# Side-chain substitutions in a nanobody designed against a protein-tyrosine-phosphatase

The starting design is a 120-residue nanobody modelled against a protein-tyrosine-phosphatase from the PVC group. All structures and outcomes described here are computed predictions, unverified by experiment.

Target sequence: MPKKRILFLCTGNVCRSPMAEYLLRDRLGRDSGWDVESAGLSTCNGMPASGAAIIALRELNIDMKAHLSRPVSRELVDSASLIVVMTASHLTQLRAMYPLVVEKSFLLKSFTPNGRGGDVEDPIGASVEVYCGIRDEIEEALPELISFVKSLESE

Starting nanobody: QVQLQESGGGLVQAGGSLRLSCAASGSILEILKAGWYRQAPGKQRELVAAILGSTMKYYANSVKGRFTISRDNAANTVYLQMNSLKPEDTAVYYCNVNIWLSDGTVDAYWGQGTQVTVSS

Predicted structure:
Amino acid sequence: MPKKRILFLCTGNVCRSPMAEYLLRDRLGRDSGWDVESAGLSTCNGMPASGAAIIALRELNIDMKAHLSRPVSRELVDSASLIVVMTASHLTQLRAMYPLVVEKSFLLKSFTPNGRGGDVEDPIGASVEVYCGIRDEIEEALPELISFVKSLESE
Amino acid sequence: QVQLQESGGGLVQAGGSLRLSCAASGSILEILKAGWYRQAPGKQRELVAAILGSTMKYYANSVKGRFTISRDNAANTVYLQMNSLKPEDTAVYYCNVNIWLSDGTVDAYWGQGTQVTVSS
Repeated sequence: MPKKRILFLCTGNVCRSPMAEYLLRDRLGRDSGWDVESAGLSTCNGMPASGAAIIALRELNIDMKAHLSRPVSRELVDSASLIVVMTASHLTQLRAMYPLVVEKSFLLKSFTPNGRGGDVEDPIGASVEVYCGIRDEIEEALPELISFVKSLESE
Repeated sequence: QVQLQESGGGLVQAGGSLRLSCAASGSILEILKAGWYRQAPGKQRELVAAILGSTMKYYANSVKGRFTISRDNAANTVYLQMNSLKPEDTAVYYCNVNIWLSDGTVDAYWGQGTQVTVSS
């Protein structure tokens, strides 16, 4: 079976989506059968992750210094088995740009245990403490997302 | 505002079947994710089955092959067909939906819970 892909999206691909990418990749491990990637809905190539995001993930011993931003593309969305975005506004924008992804595009906090839902807000310009809060919101959704991803592997 | 109405629970003998329903009403653009959780006395609530969009489904290992989740988009209703029921399935079952509201926001809603009791 070819590897399946999960694609995380936010606006700039320097805060929320790269944190989600690195957190999930770490949790799934190297031989998971999934490629984990991220991109931005409105960004350019080559921007590093924000310093606060790097600090927030270092607290979990995850090094994201190699991350560089990239814009979303048709190739990325077509190759993805699952696309996960951070906000309802992201979902609207993504589906307007690529209508064929409706059945594989979802909101991150739809995977939060006990179904709390909602947006992962943009932390740009905020303190490291705020970034750690956003990291924790993302982490809260990962157990159900991982269960779902692993159930897809066996098919 | 969204309201959920759950139905379909009850008492059944082992080997029997029940069908749970969860109907959503209100200002709904789309149900993004729907699922059924269950909680037995003294245990934590656990995810039993979920449907994302219209086709992507998840089942806990303990119910695979016996339970089927489905939805009727026209009725904004989610179903859990429970076959080959075992005493271990006894729990309160909760519908949970993530709804894209007409105002552009996404929020989560919980049913009040439906008792399922499976006697031996």

Numbering is sequential along each chain and follows no antibody scheme. The nanobody's CDR1 forms salt bridges from Glu30 to target Arg95 and from Lys33 to target Glu144, which framework Tyr37 and Leu47 also contact. CDR2 covers a hydrophobic patch formed by target Leu82, Phe106, Phe111, Phe148 and Leu152. CDR3 extends from target Leu91 and Thr92 past Ser110 to the loop containing Gly115. Each round compares one nanobody substitution with the current lead, initially the starting design.

## Round 1: alanine 108 to tryptophan

Ala108, in CDR3, rests against target Gly115 and Arg116. One would expect the tryptophan variant to bind about as tightly as the current lead, which is retained.

Trp108 contacts target Ser110 and Gly115 and hydrogen-bonds to the Lys109 backbone. Contacts with target Arg116, Leu91 and Ser151 are lost, possibly offsetting the gains.

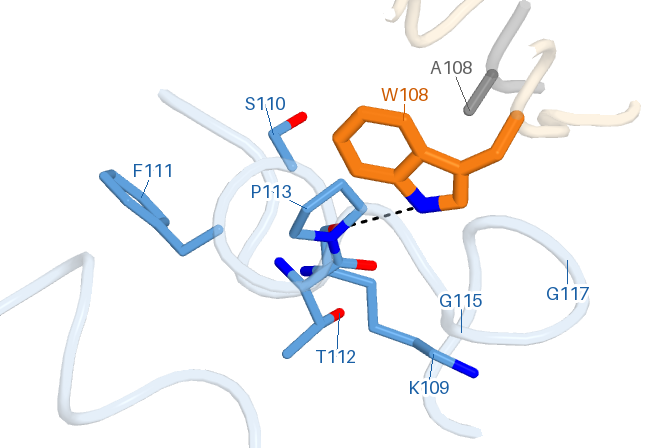
Alanine 108 (gray) to tryptophan (orange), with target residues in blue, including Lys109, Ser110 and Gly115. Here and below, any dashes link polar atoms that lie close in one sampled model; the text counts only contacts that most of the models share.

## Round 2: lysine 57 to phenylalanine

Lys57, in CDR2, only grazes target Phe148 and Ser151. With phenylalanine here, engagement of the target will likely be preserved, and the lead is unchanged.

Phe57 is equally peripheral, suggesting that this side chain contributes little to the interface.

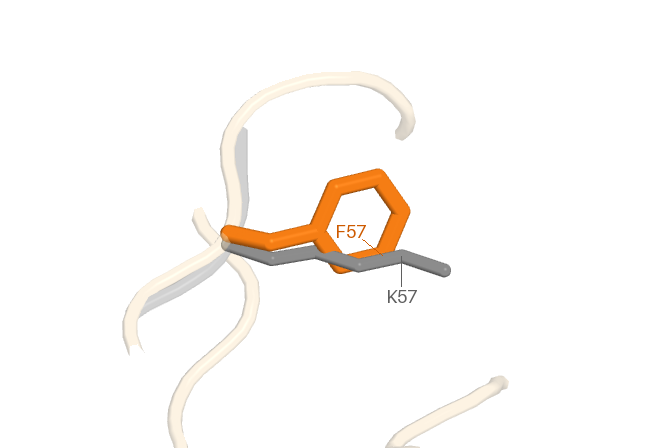
Lysine 57 to phenylalanine, with no target residue near enough to draw.

## Round 3: alanine 108 to aspartate

Aspartate places a negative charge where Ala108 meets target Gly115 and Arg116. The variant is predicted to bind about as tightly as the current lead and is not adopted.

Asp108 hydrogen-bonds to the backbone of target Gly117 but forms no salt bridge with Arg116. Nanobody Lys33 loses its bond to the target Ser110 backbone, so the exchange may be roughly even.

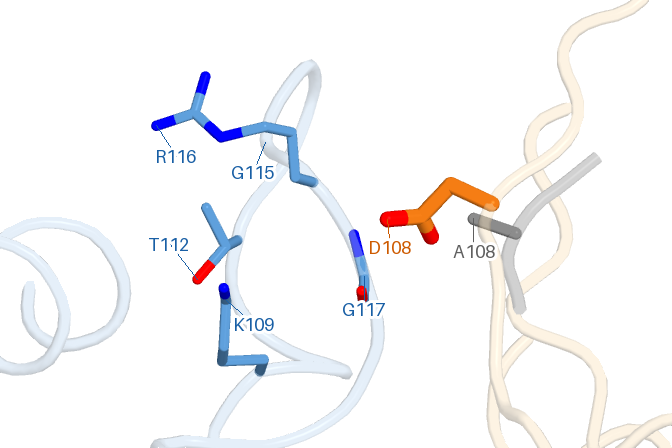
Alanine 108 to aspartate, beside target Gly115, Arg116 and Gly117.

## Round 4: tyrosine 58 to aspartate

Tyr58, in CDR2, lies against Ser147, Phe148 and Ser151 on a target helix. The binding prediction for aspartate is essentially no change, so tyrosine stays.

Asp58 hydrogen-bonds to both serines and still touches Phe148, while nanobody Leu47 loses contact with target Glu144. The cost of partly desolvating a carboxylate may cancel the new bonds.

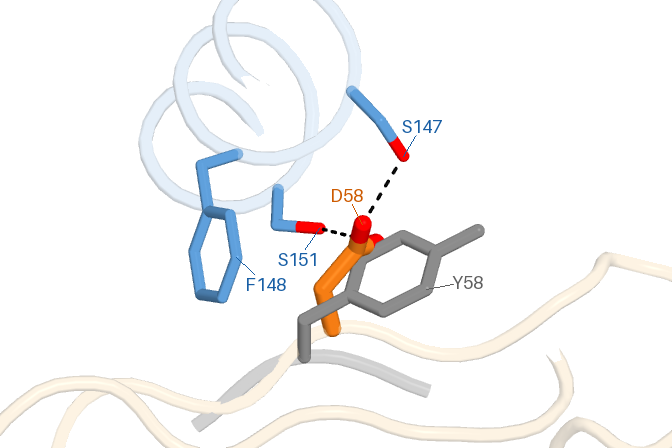
Tyrosine 58 to aspartate, with target Ser147, Phe148 and Ser151.

## Round 5: tryptophan 100 to asparagine

Trp100, in CDR3, covers target Leu91 and Thr92. The model suggests that asparagine hinders recognition of the target, and the lead keeps tryptophan.

Asn100 makes no stable contact. A short, polar amide probably cannot replace the broad ring that shields this largely nonpolar part of the helix from water.

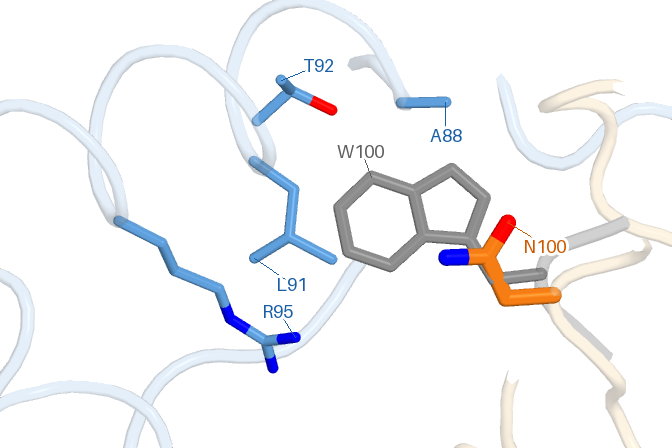
Tryptophan 100 to asparagine, near target Leu91 and Thr92.

## Round 6: glycine 104 to serine

Gly104, in CDR3, brushes target Ala88. Relative to the current lead, serine makes the predicted interaction neither stronger nor weaker, and it is not carried forward.

Ser104 remains at the margin, where its hydroxyl finds no target partner.

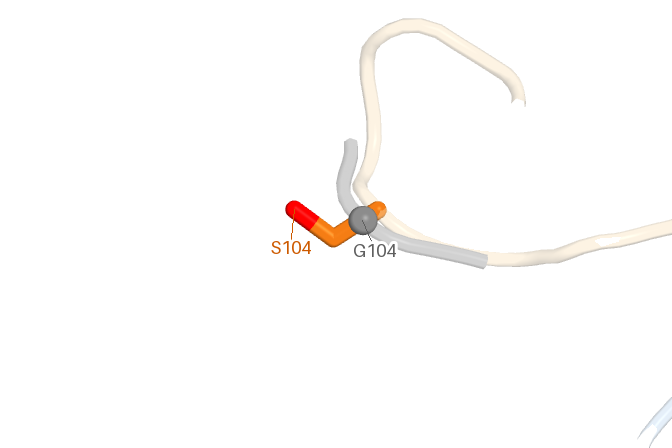
Glycine 104 to serine, with no target residue within drawing range.

## Round 7: lysine 33 to glutamine

Besides its salt bridge to target Glu144, Lys33 lies against target Ser110 and hydrogen-bonds to its backbone. One would expect the glutamine variant to bind far more weakly than the current lead, which stands.

The model cannot place this variant reliably. Glutamine can donate hydrogen bonds but is shorter and uncharged, suggesting that lysine's charge, reach or both anchor the complex.

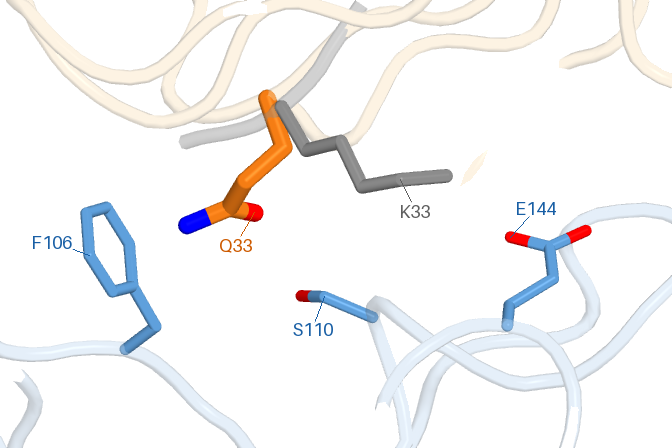
Lysine 33 to glutamine, laid onto the lead's pose, with target Phe106, Ser110 and Glu144.

## Round 8: leucine 52 to valine

Leu52, in CDR2, nestles among target Phe106, Phe111 and Phe148. If the nanobody takes on valine, its engagement will likely be impaired, so leucine is kept.

Val52 touches the same rings, and nanobody Ala50 gains contact with Phe148. The contacts alone do not explain the decline, although the shorter side chain may fill the space less snugly.

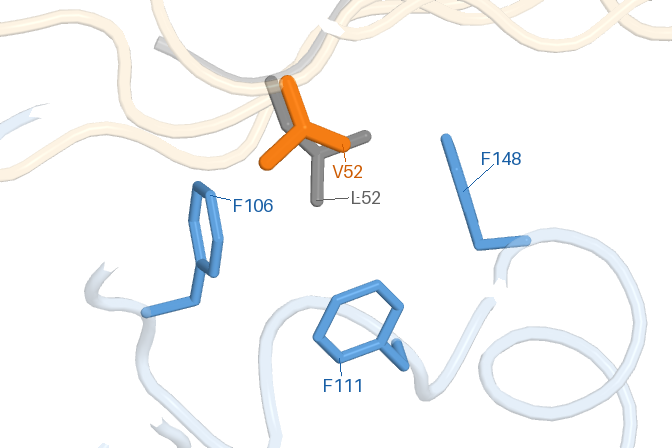
Leucine 52 to valine, among target Phe106, Phe111 and Phe148.

## Round 9: tyrosine 58 to threonine

Threonine replaces the ring that lies along target Ser147, Phe148 and Ser151. The variant is predicted to bind more tightly and becomes the current lead.

Thr58 hydrogen-bonds to both the side chain and backbone of Ser147 while still touching Phe148. Nearby, the nanobody's Lys57 backbone bonds to Ser151, and its Ala50 meets Phe148. A compact side chain may let CDR2 settle against the helix, without the desolvation cost of aspartate's charge.

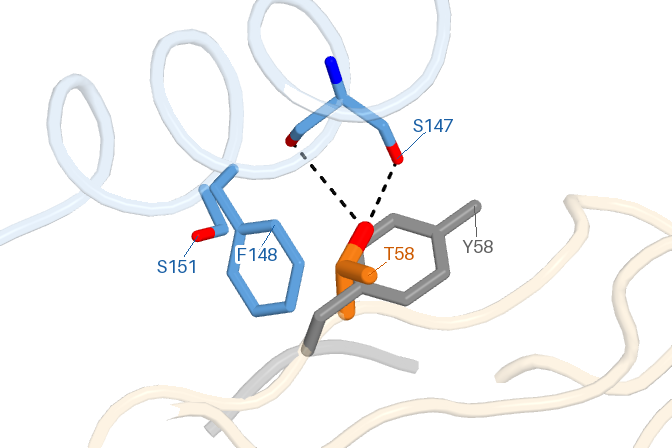
Tyrosine 58 to threonine, with target Ser147, Phe148 and Ser151.

## Round 10: alanine 50 to histidine

Ala50, in CDR2, contacts target Phe148 in the current lead. The binding prediction for histidine is a large loss, and alanine stays.

His50 touches Phe148 and hydrogen-bonds to target Glu144, but nanobody Tyr37 loses its hold on that glutamate, and Leu32 leaves target Leu91. The ring probably crowds an established arrangement, costing more than its new bond returns.

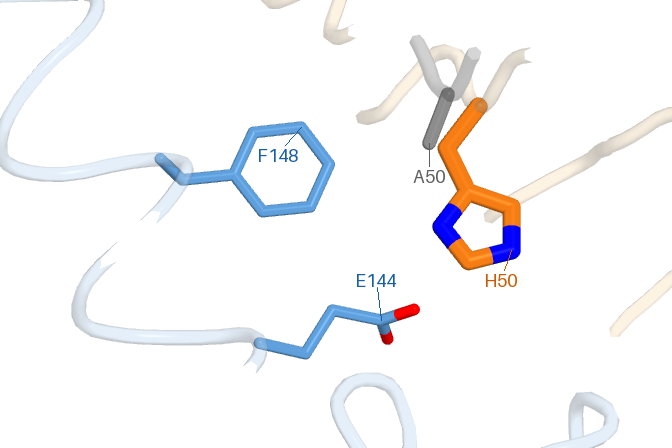
Alanine 50 to histidine, beside target Glu144 and Phe148.

## Round 11: glycine 53 to tyrosine

Gly53, in CDR2, makes only glancing contact with target Glu103 and Phe106. The model suggests that tyrosine severely hinders recognition, and the lead is unchanged.

No reliable binding arrangement emerges. There may be no room for a ring, or the loop may need a backbone conformation that favors glycine.

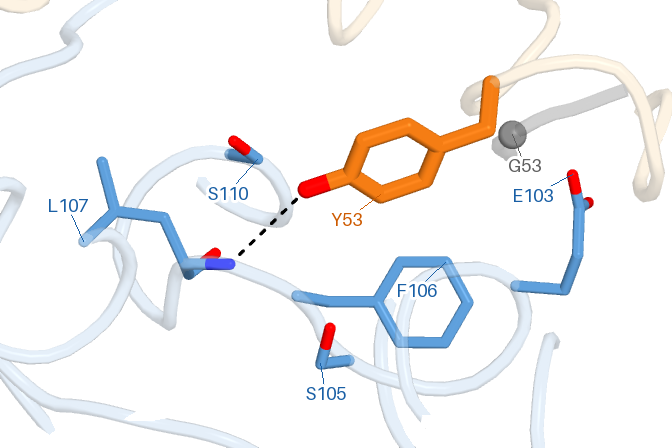
Glycine 53 to tyrosine, near target Glu103, Phe106 and Leu107.

## Round 12: leucine 32 to glycine

Leu32, in CDR1, leans on target Leu91. Relative to the current lead, glycine makes the predicted interaction weaker and is set aside.

Gly32 has no persistent target contact. Nanobody Asn96 gains a hydrogen bond to the target Pro113 backbone, but Thr58 and Asn98 lose side-chain bonds to target Ser147 and Ser110, respectively. Leucine may therefore help position the surrounding interface.

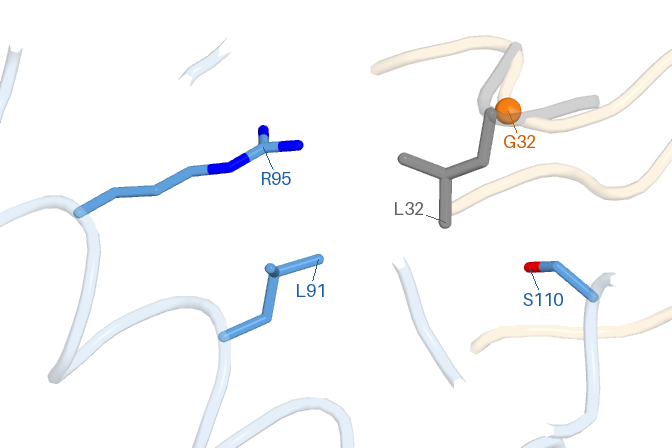
Leucine 32 to glycine, with target Leu91, Arg95 and Ser110.

## Round 13: leucine 52 to glycine

Glycine removes the side chain lodged among target Phe106, Phe111 and Phe148. One would expect this variant to bind much more weakly than the current lead, which is retained.

Gly52 scarcely reaches Phe106 and Phe148. Nanobody Tyr37 also loses packing against target Glu144, and Asn98 its bond to target Ser110. Together with the valine result, this suggests that the penalty grows as hydrophobic volume is removed.

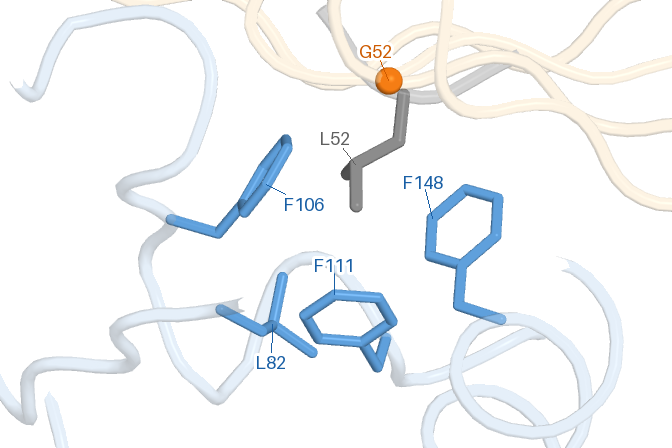
Leucine 52 to glycine, with target Leu82, Phe106, Phe111 and Phe148.

## Round 14: threonine 58 to arginine

Thr58 hydrogen-bonds to target Ser147 and touches Phe148. With arginine in its place, engagement will likely be impaired, so threonine remains.

Arg58 keeps both neighbors but lacks the bond to the Ser147 backbone. Nanobody Tyr37 separates from target Glu144, and Lys33 loses its bond to the target Ser110 backbone while pressing closer to Glu144. The long, charged side chain may disturb that network.

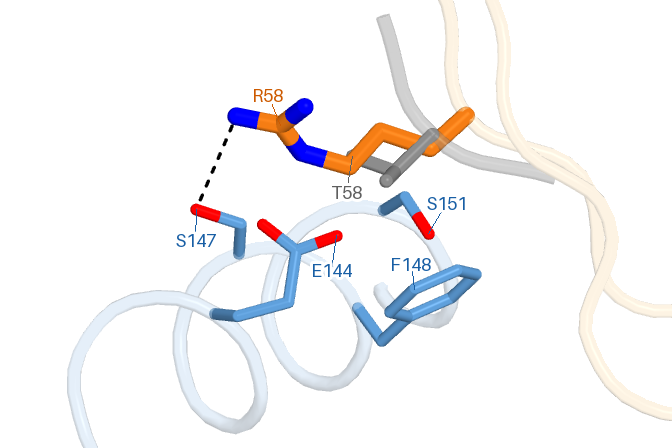
Threonine 58 to arginine, with target Glu144, Ser147, Phe148 and Ser151.

## Round 15: alanine 108 to threonine

In the current lead, Ala108 rests on target Gly115. The threonine variant is predicted to bind more tightly and takes over as the lead, retaining Thr58.

Thr108 only skims target Thr112, Pro113 and Gly115. Nanobody Asn96 gains packing against Pro113, while Ser54 loses its backbone bond to target Glu103. These contacts do not clearly explain the improvement, which may reflect a subtle repositioning of CDR3.

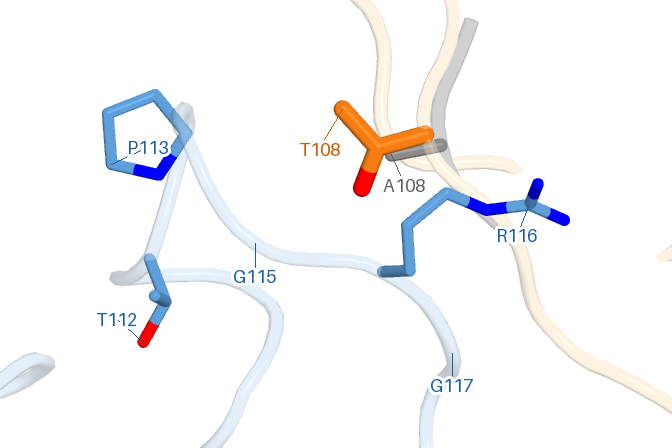
Alanine 108 to threonine, beside target Thr112, Pro113 and Gly115.

## Round 16: leucine 32 to tyrosine

Leu32 now sits loosely among target Leu91, Arg95, Phe106, Leu107 and Ser110. The binding prediction for tyrosine is a large loss, and leucine is kept.

Tyr32 contacts Phe106 and hydrogen-bonds to Ser110, but nanobody Asn98 loses its own bond to that serine. Despite some gains elsewhere, nanobody Tyr37 and Asn96 lose packing against target Glu144 and Pro113, respectively. The larger ring probably forces a less favorable fit.

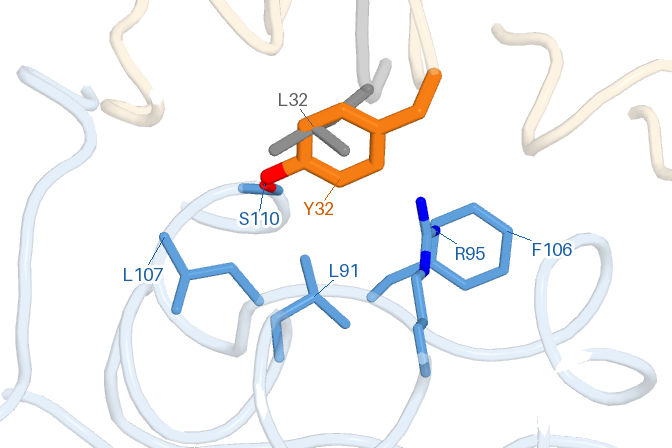
Leucine 32 to tyrosine, with target Leu91, Phe106 and Ser110.

## Round 17: lysine 33 to threonine

Lys33 links target Ser110 and Glu144. The model suggests that threonine greatly hinders recognition, and the lead keeps lysine.

As with glutamine, the variant cannot be positioned with confidence. Both replacements are shorter and neutral, consistent with a need for a long, positively charged side chain.

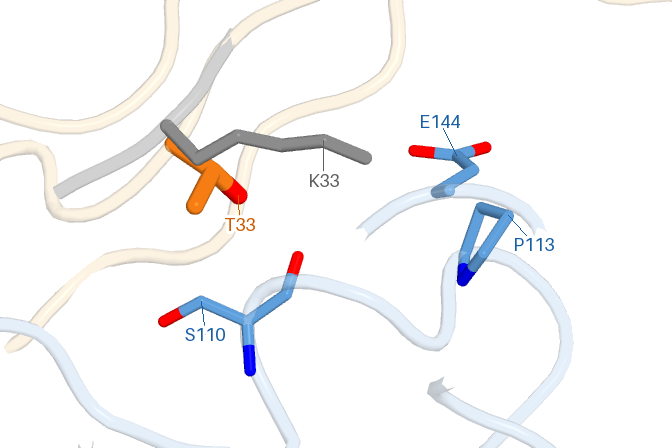
Lysine 33 to threonine, laid onto the lead's pose, with target Ser110, Pro113 and Glu144.

## The final design

The best design, from round 15, carries tyrosine 58 to threonine and alanine 108 to threonine. Its interface is modelled with confidence, and it is predicted to bind far better than the starting nanobody.

Final nanobody: QVQLQESGGGLVQAGGSLRLSCAASGSILEILKAGWYRQAPGKQRELVAAILGSTMKTYANSVKGRFTISRDNAANTVYLQMNSLKPEDTAVYYCNVNIWLSDGTVDTYWGQGTQVTVSS

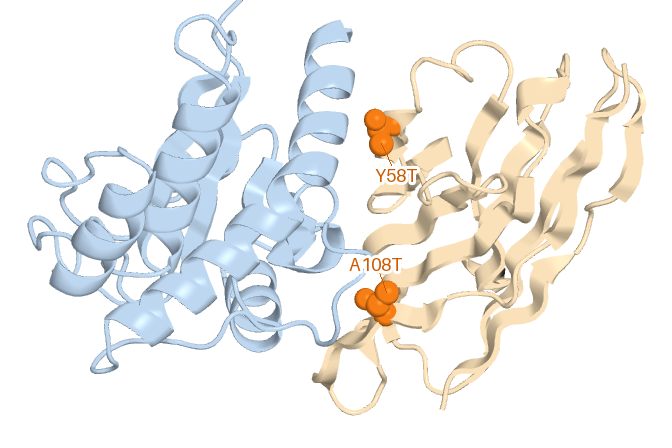
The final complex, with the target pale blue, the nanobody pale orange and the substituted side chains as orange spheres.

## What the target asks of a binder

The predictions favor a charged anchor beside well-fitted hydrophobic contacts. On the nanobody, Lys33 pairs with target Glu144, Leu52 fills the space among target Phe106, Phe111 and Phe148, and Trp100 covers target Leu91 and Thr92. Shortening any of these side chains weakens predicted binding.

At nanobody position 58, the predictions favor a compact, neutral hydrogen-bonding residue facing target Ser147 and Ser151. Threonine is also preferred at 108, for less evident reasons, while positions 57 and 104 tolerate the substitutions tried. Position 32 favors a medium-sized hydrophobic residue over either glycine or tyrosine.

The predictions argue against rings at nanobody positions 50 and 53, and against new contacts made at the expense of the bonds from nanobody Tyr37 to target Glu144 and from nanobody Asn98 to target Ser110.